Designing a minibinder for a polymerase nucleotidyl transferase domain

The target is the polymerase nucleotidyl transferase domain-containing protein from Acidobacteriota bacterium.

Target sequence: MSGRQKYFQLNHEYPLFDEVGSIVAKTIGVVLQIAKSLKKLEGVQEAYLYGSFARNQQDSASDIDVLVVGNPKGGALAEEMRKLERRLGREINYTVLAPKEFESRRARKDAFLENVWHNKRVSLVGAA

Starting binder: SDFDEIMDILSEMITNFDEDILESISNMSPEEFYNKLKSLVKESKDPKLKSKAAKLLALIEKLQ

The predicted pose of the binder on its target:
Amino acid sequence: MSGRQKYFQLNHEYPLFDEVGSIVAKTIGVVLQIAKSLKKLEGVQEAYLYGSFARNQQDSASDIDVLVVGNPKGGALAEEMRKLERRLGREINYTVLAPKEFESRRARKDAFLENVWHNKRVSLVGAA
Amino acid sequence: SDFDEIMDILSEMITNFDEDILESISNMSPEEFYNKLKSLVKESKDPKLKSKAAKLLALIEKLQ
Repeated sequence: MSGRQKYFQLNHEYPLFDEVGSIVAKTIGVVLQIAKSLKKLEGVQEAYLYGSFARNQQDSASDIDVLVVGNPKGGALAEEMRKLERRLGREINYTVLAPKEFESRRARKDAFLENVWHNKRVSLVGAA
Repeated sequence: SDFDEIMDILSEMITNFDEDILESISNMSPEEFYNKLKSLVKESKDPKLKSKAAKLLALIEKLQ
């Protein structure tokens, strides 16, 4: 009880971040957590955060949208994403494309990838 | 927007971080992360990282 009260009072008395800053800090935390998990996995060549989190349009119920390009082992990826979901308290929608399939779909202007590339996205692994 | 700039700088920084640095930073509170950026500006030997940390700090402070 008193520990929670002290934390809120200290945070309020030393406001390094206001309410807008707190939302940005949450998004930074999400980006860092996902990048860490994906970098531990073999076979991840590129990865991107997109959707509401990338555009600062998330709400308390928003899912986290991730695109993975590479050939990670599906079981290992699924396990890491489940761990992240528990830690972050949100569902993670992830799409995995092998590098050749990614290139092919980009070349033919696949609707999904066109949407991702014509909106804000955050690089998590690979090209920056 | 300032948010978009923050995310671009963050993305550039994290794609260059090794796993150990990411592990450390990813577990920080917002206050700890802010103080880490200040430390990087003062103490990093990598001029690109110092510049990015300083720019990110300035954008975050603008939102306060």

All structures and binding effects here are computed predictions, and none was measured.

What happens with S26A, where the binder's serine rests against target L32 and Q33 and makes a backbone hydrogen bond to Q33?

Prediction: The change is expected to hurt, so the starting design remains the parent sequence. Alanine keeps the bond and L32, trading packing on Q33 for K36. Binder T15 loses its backbone bond to target K39, so the cost may lie elsewhere in the interface.

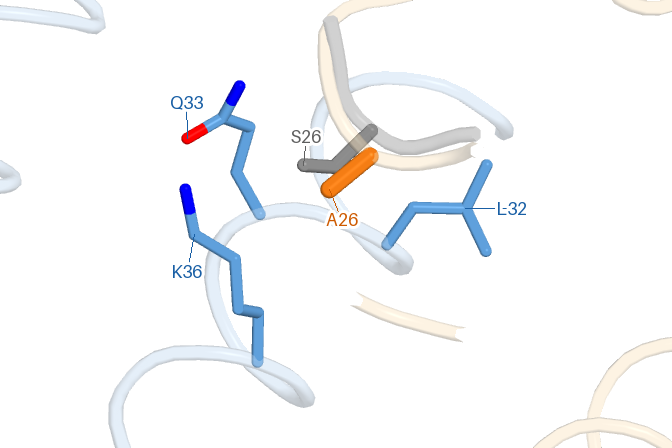
S26A beside target L32, Q33 and K36, with the old side chain gray, the new one orange and target residues blue. Throughout, dashed lines are the polar contacts of just the one model drawn; a bond that most other predictions lack is treated as absent in the text.

Does Y34W matter, given that the binder's tyrosine lies against target F17?

Prediction: Computed binding is about the same, and the parent sequence stays. Tryptophan touches target I28 instead, perhaps exchanging one hydrophobic contact for another of similar value.

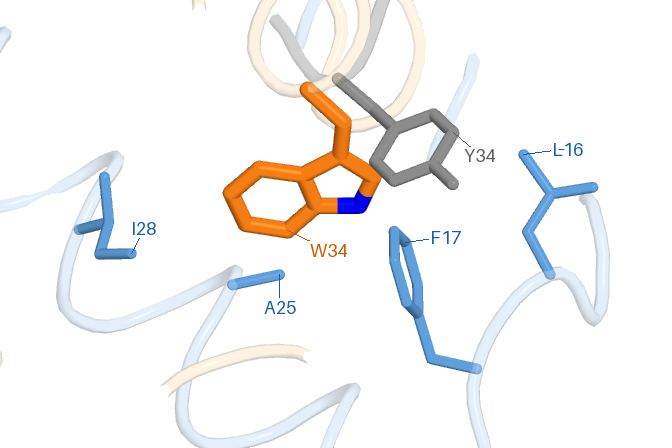
Y34W with target L16, F17, A25 and I28.

How do F3A, S11F and E23F fare together? Binder F3 touches target T27, R55 and N56, S11 hydrogen-bonds to the target's S123 backbone, and E23 meets target K36.

Prediction: The design underperforms badly in silico, with no reliable binding arrangement. Removing an aromatic contact, replacing a hydrogen-bonding hydroxyl with a bulky ring, or losing an acid beside a lysine could each contribute.

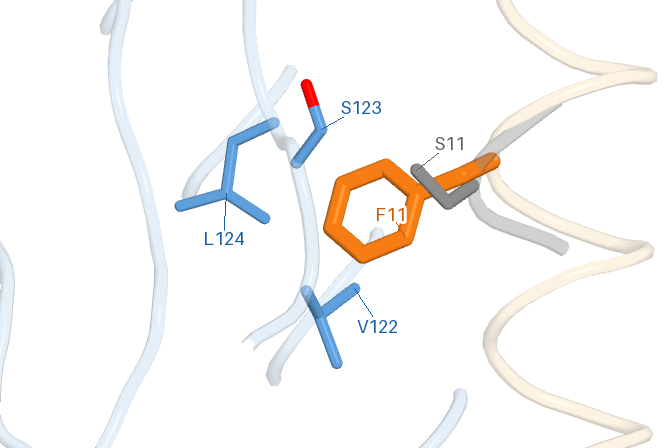
S11F overlaid on the parent's pose, near target V122, S123 and L124.

What about I9V, at a first-helix position with no consistent target contact?

Prediction: It is computed to be favorable and joins the parent sequence. Valine also stays clear of the target. Binder L63 now reaches target V24, but other contacts disappear, leaving the gain without a clear explanation.

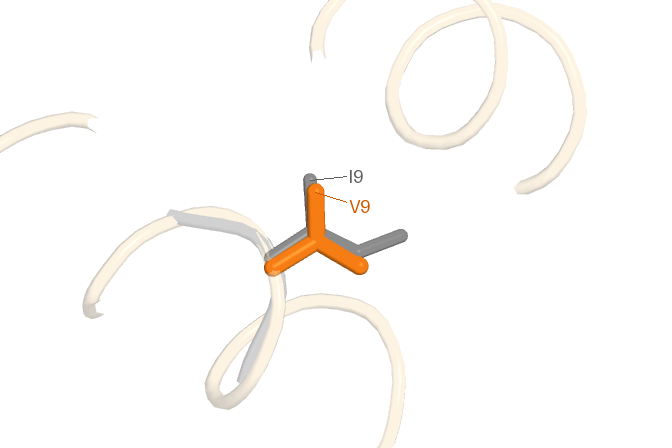
I9V, with no target residue near enough to show.

What follows from D4E, T15W and E23Q? Binder D4 touches target K120, and E23 touches K36. Binder T15 bonds through its backbone to target K39 and lies against S123, V125 and A128.

Prediction: There is a large predicted loss, and the binder cannot be placed with confidence. Tryptophan may be too bulky beside the target's C-terminal strand, though the three effects cannot be separated.

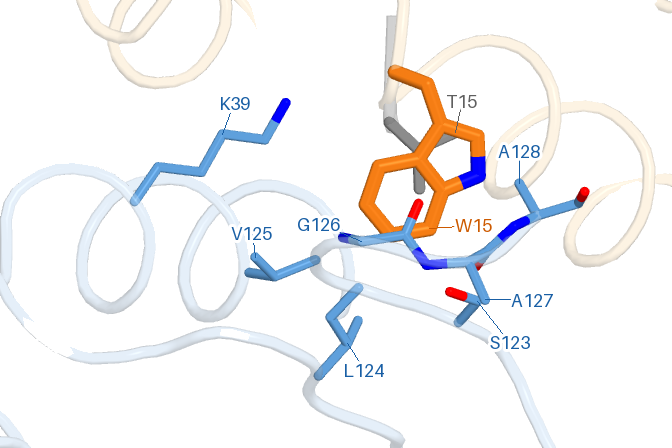
T15W superimposed on the parent's pose, near target K39 and S123 through A128.

How does the binder respond to I6L, P30E and L63M? Its I6 and L63 both touch target V24, while P30 sits against target L16 and A25.

Prediction: Predicted binding is stronger, and all three changes are carried forward. L6 moves to target I28, M63 keeps V24, and binder I60 gains I28. E30 hydrogen-bonds to target S22, including its backbone, which proline's side chain cannot do. That may help, but this design alone cannot assign credit.

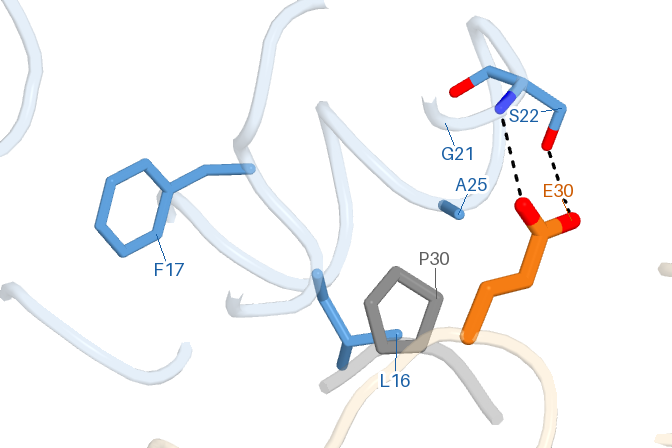
P30E with target L16, F17, G21, S22 and A25.

What if L22I is paired with S26A? Binder L22 lies along target A35, K36 and K39, while S26 touches L32 and bonds through its backbone to Q33.

Prediction: The pair outperforms the parent sequence in silico and is adopted. I22 keeps the same partners, A26 adds target K36, and binder I14 and T15 gain target L32 and L124, respectively. Since S26A alone was unfavorable earlier, its effect may depend on I22 or the intervening changes.

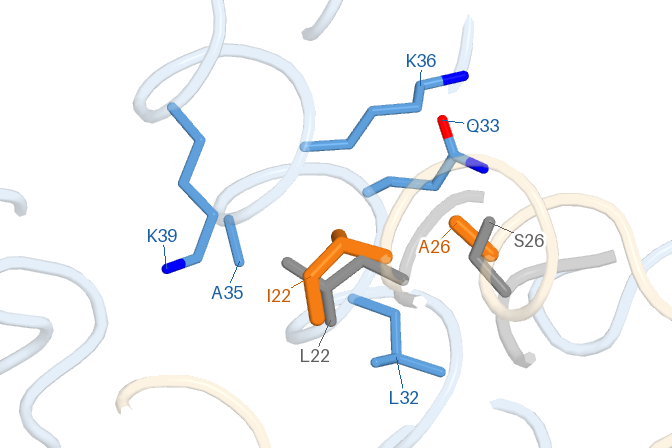
L22I and S26A with target L32, Q33, A35, K36 and K39.

What does E19D do, shortening a binder glutamate that rests against target K40?

Prediction: It is expected to hurt and is dropped. Aspartate forms a salt bridge with target K39, but binder F17 loses its backbone bond to that lysine, and M28 loses its backbone bond to target L16. The new charge pair apparently does not repay those losses.

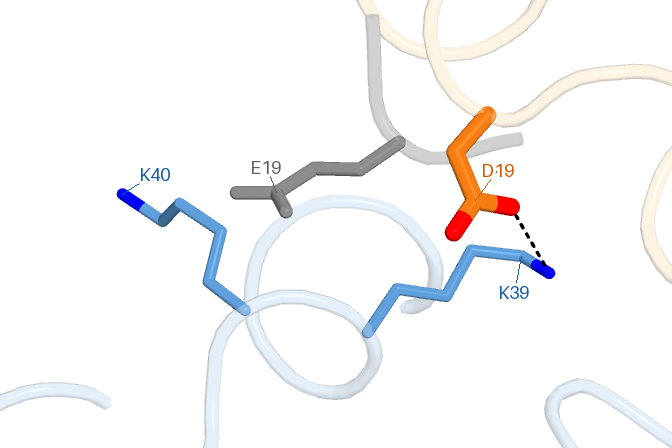
E19D beside target K39 and K40.

And if E19D comes with E23D and E30P? Binder E19 touches target K40, E23 touches K36, and E30 bonds to S22 while contacting L16 and A25.

Prediction: The combination is computed to be unfavorable. D19 and D23 form salt bridges with target K39 and K36, but the binder shifts and P30 retains only A25. Lost hydrogen bonds may again outweigh added charge pairs.

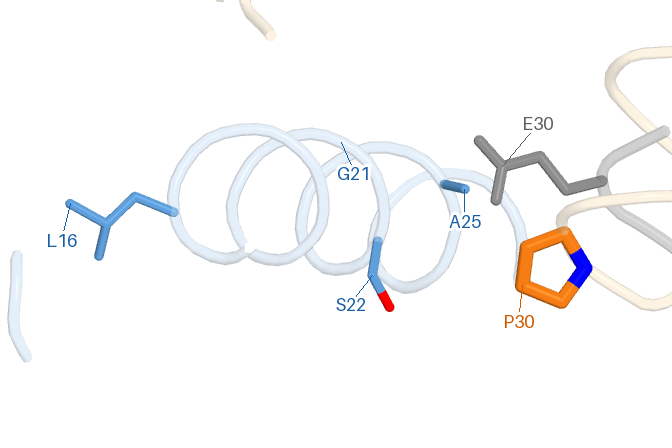
E30P with target L16, G21, S22 and A25.

What does E30P do alone, replacing the glutamate that meets target S22, L16 and A25?

Prediction: Predicted binding is weaker. Proline touches only A25, and the binder also loses M28's bond and F33's packing to target L16, plus Q64's bond to S22. This isolated change suggests that glutamate helps organize the whole patch.

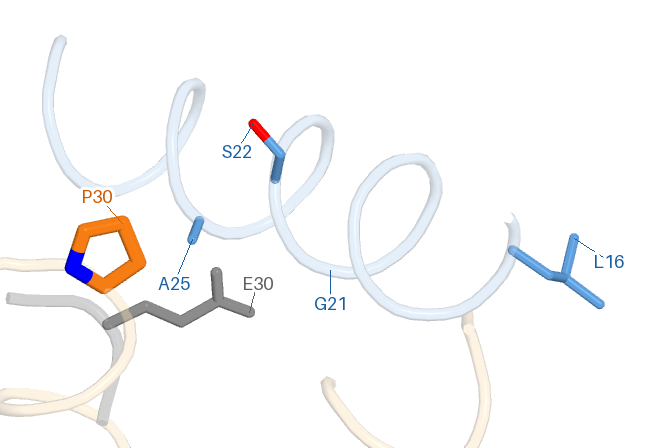
The single change E30P near target L16, G21, S22 and A25.

How do T15K, E23D and L56M compare with the parent sequence? Binder T15 touches target S123 and L124, E23 touches K36, and L56 has no lasting target contact.

Prediction: They bring a predicted loss. K15 hydrogen-bonds to S123 but leaves L124, D23 forms a salt bridge with K36, and M56 stays off the target. The backbone bonds from binder F17 and M28 disappear, possibly offsetting the new polar contacts.

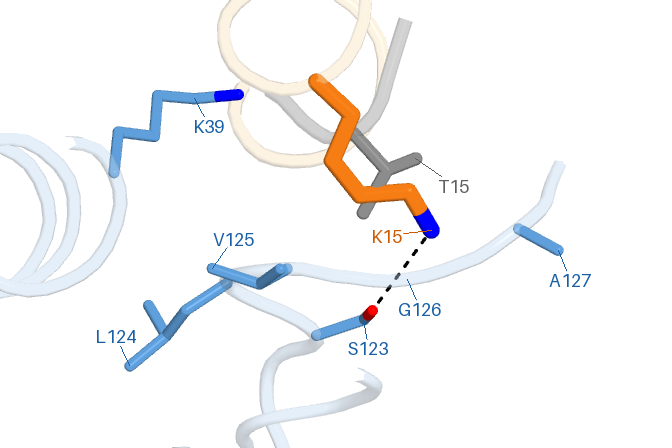
T15K with target K39 and S123 through A127.

What about just T15K and E23D, replacing the threonine against target S123 and L124 and the glutamate against K36?

Prediction: This design is expected to hurt binding greatly. D23 again pairs with K36, but the binder shifts, K15 touches only target A128, and the same backbone bonds are lost. The contacts do not reveal why including L56M softened the loss.

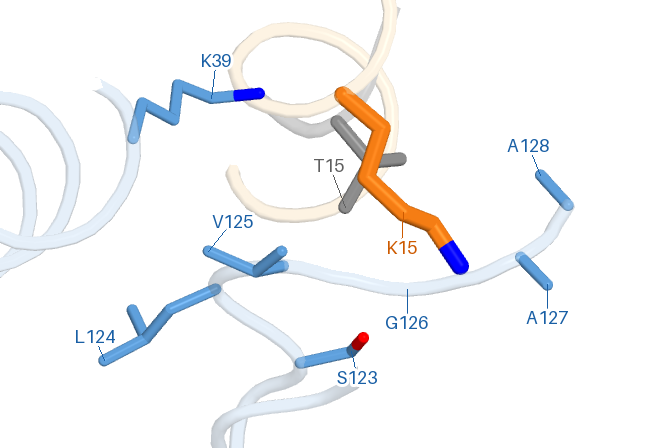
T15K with target K39 and S123 through A128.

What happens when T15K accompanies E30P, altering the binder's contacts with target S123 and L124 and with S22, L16 and A25?

Prediction: Predicted binding is much weaker. The binder moves, K15 only grazes target A128, and P30 keeps just A25. E30P alone cost less, which suggests that lysine adds to the damage.

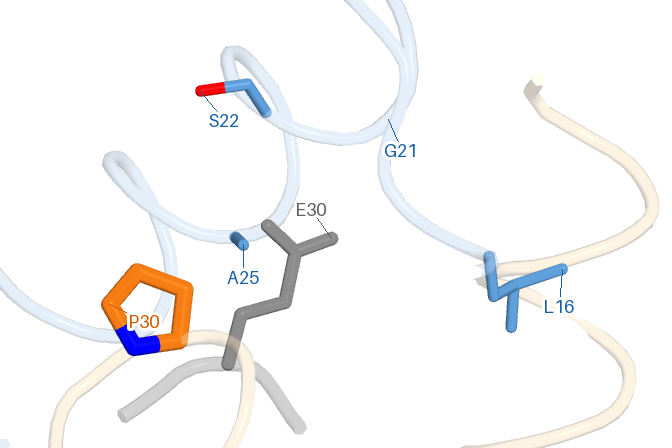
E30P alongside target L16, G21, S22 and A25.

How does T15K fare with I25L and A53S? Binder T15 touches target S123 and L124, I25 rests on L32, and A53 makes no regular target contact.

Prediction: The trio is computed to be strongly unfavorable. Neither K15 nor S53 holds a target contact, and L25 scarcely reaches L32. Every design with K15 has underperformed, hinting that compact threonine fits better, although lysine was never tried alone.

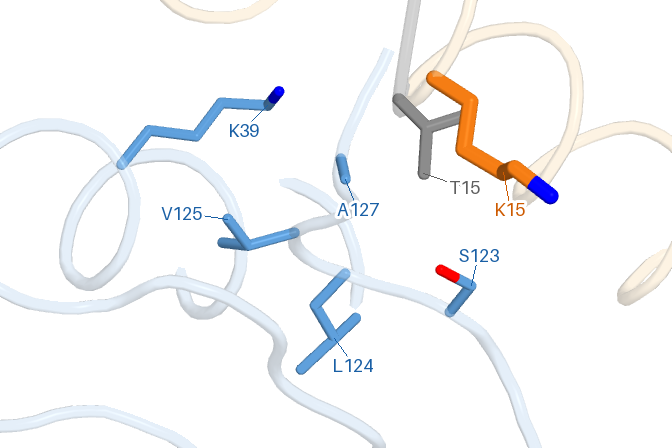
T15K near target K39, S123, L124, V125 and A127.

What comes of I25N and E31D, where binder I25 contacts target L32 and E31 only brushes target H12?

Prediction: The result is a large predicted loss. Neither new residue keeps a stable contact, and binder F17's bond to target K39 goes, although D18 gains a salt bridge there. Polar asparagine is plausibly a poor partner for hydrophobic L32, but E31D may contribute.

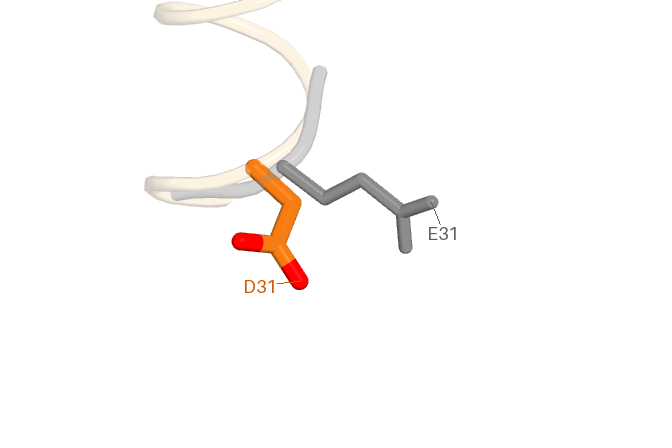
E31D, with the old binder laid onto the new pose and no target residue close enough to show.

What is the effect of I14M with E23Q? Binder I14 touches target L32, A35 and L124 and bonds through its backbone to K39, while E23 meets K36.

Prediction: The design falls far below the parent sequence in silico. M14 keeps those contacts and adds target V31, and Q23 still touches K36. However, binder T15, F17 and E19 lose their respective contacts with target L124, K39 and K40. Flexible methionine may unsettle this region, or the missing charge may matter.

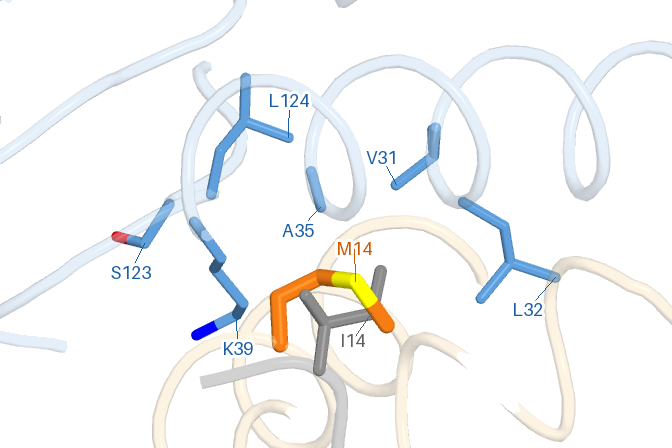
I14M with target V31, L32, A35, K39, S123 and L124.

The best design overall carries I6L, I9V, L22I, S26A, P30E and L63M. It is predicted to bind much more strongly than the starting binder, with a confidently modelled interface.

Final binder: SDFDELMDVLSEMITNFDEDIIESIANMSEEEFYNKLKSLVKESKDPKLKSKAAKLLALIEKMQ

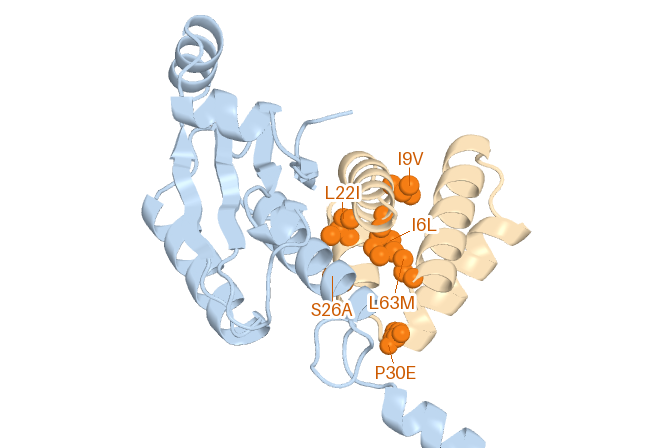
The final complex, with the target pale blue, the binder pale orange and the changed side chains as orange spheres.

The predictions favor hydrophobic side chains along the target helix bearing V24, T27, I28, V31, L32 and A35. Binder F3, L6, M7, L10, I14, I22, I25, F33, I60 and M63 supply them. Around this core, the favored design places small S11 and T15 against target S123 and L124, and acidic D8, E19 and E23 by target K120, K40 and K36. The clearest single-position preferences are glutamate over proline at binder position 30, facing target S22, and glutamate over aspartate at 19.

The predictions also favor preserving the backbone bonds from binder F17 to target K39 and from binder M28 to target L16, since new salt bridges repeatedly came with weaker computed binding when such bonds were lost. On evidence from combined changes only, they argue against large side chains at binder positions 11 and 15, alanine at 3, a polar residue at 25, and methionine at 14 together with glutamine at 23.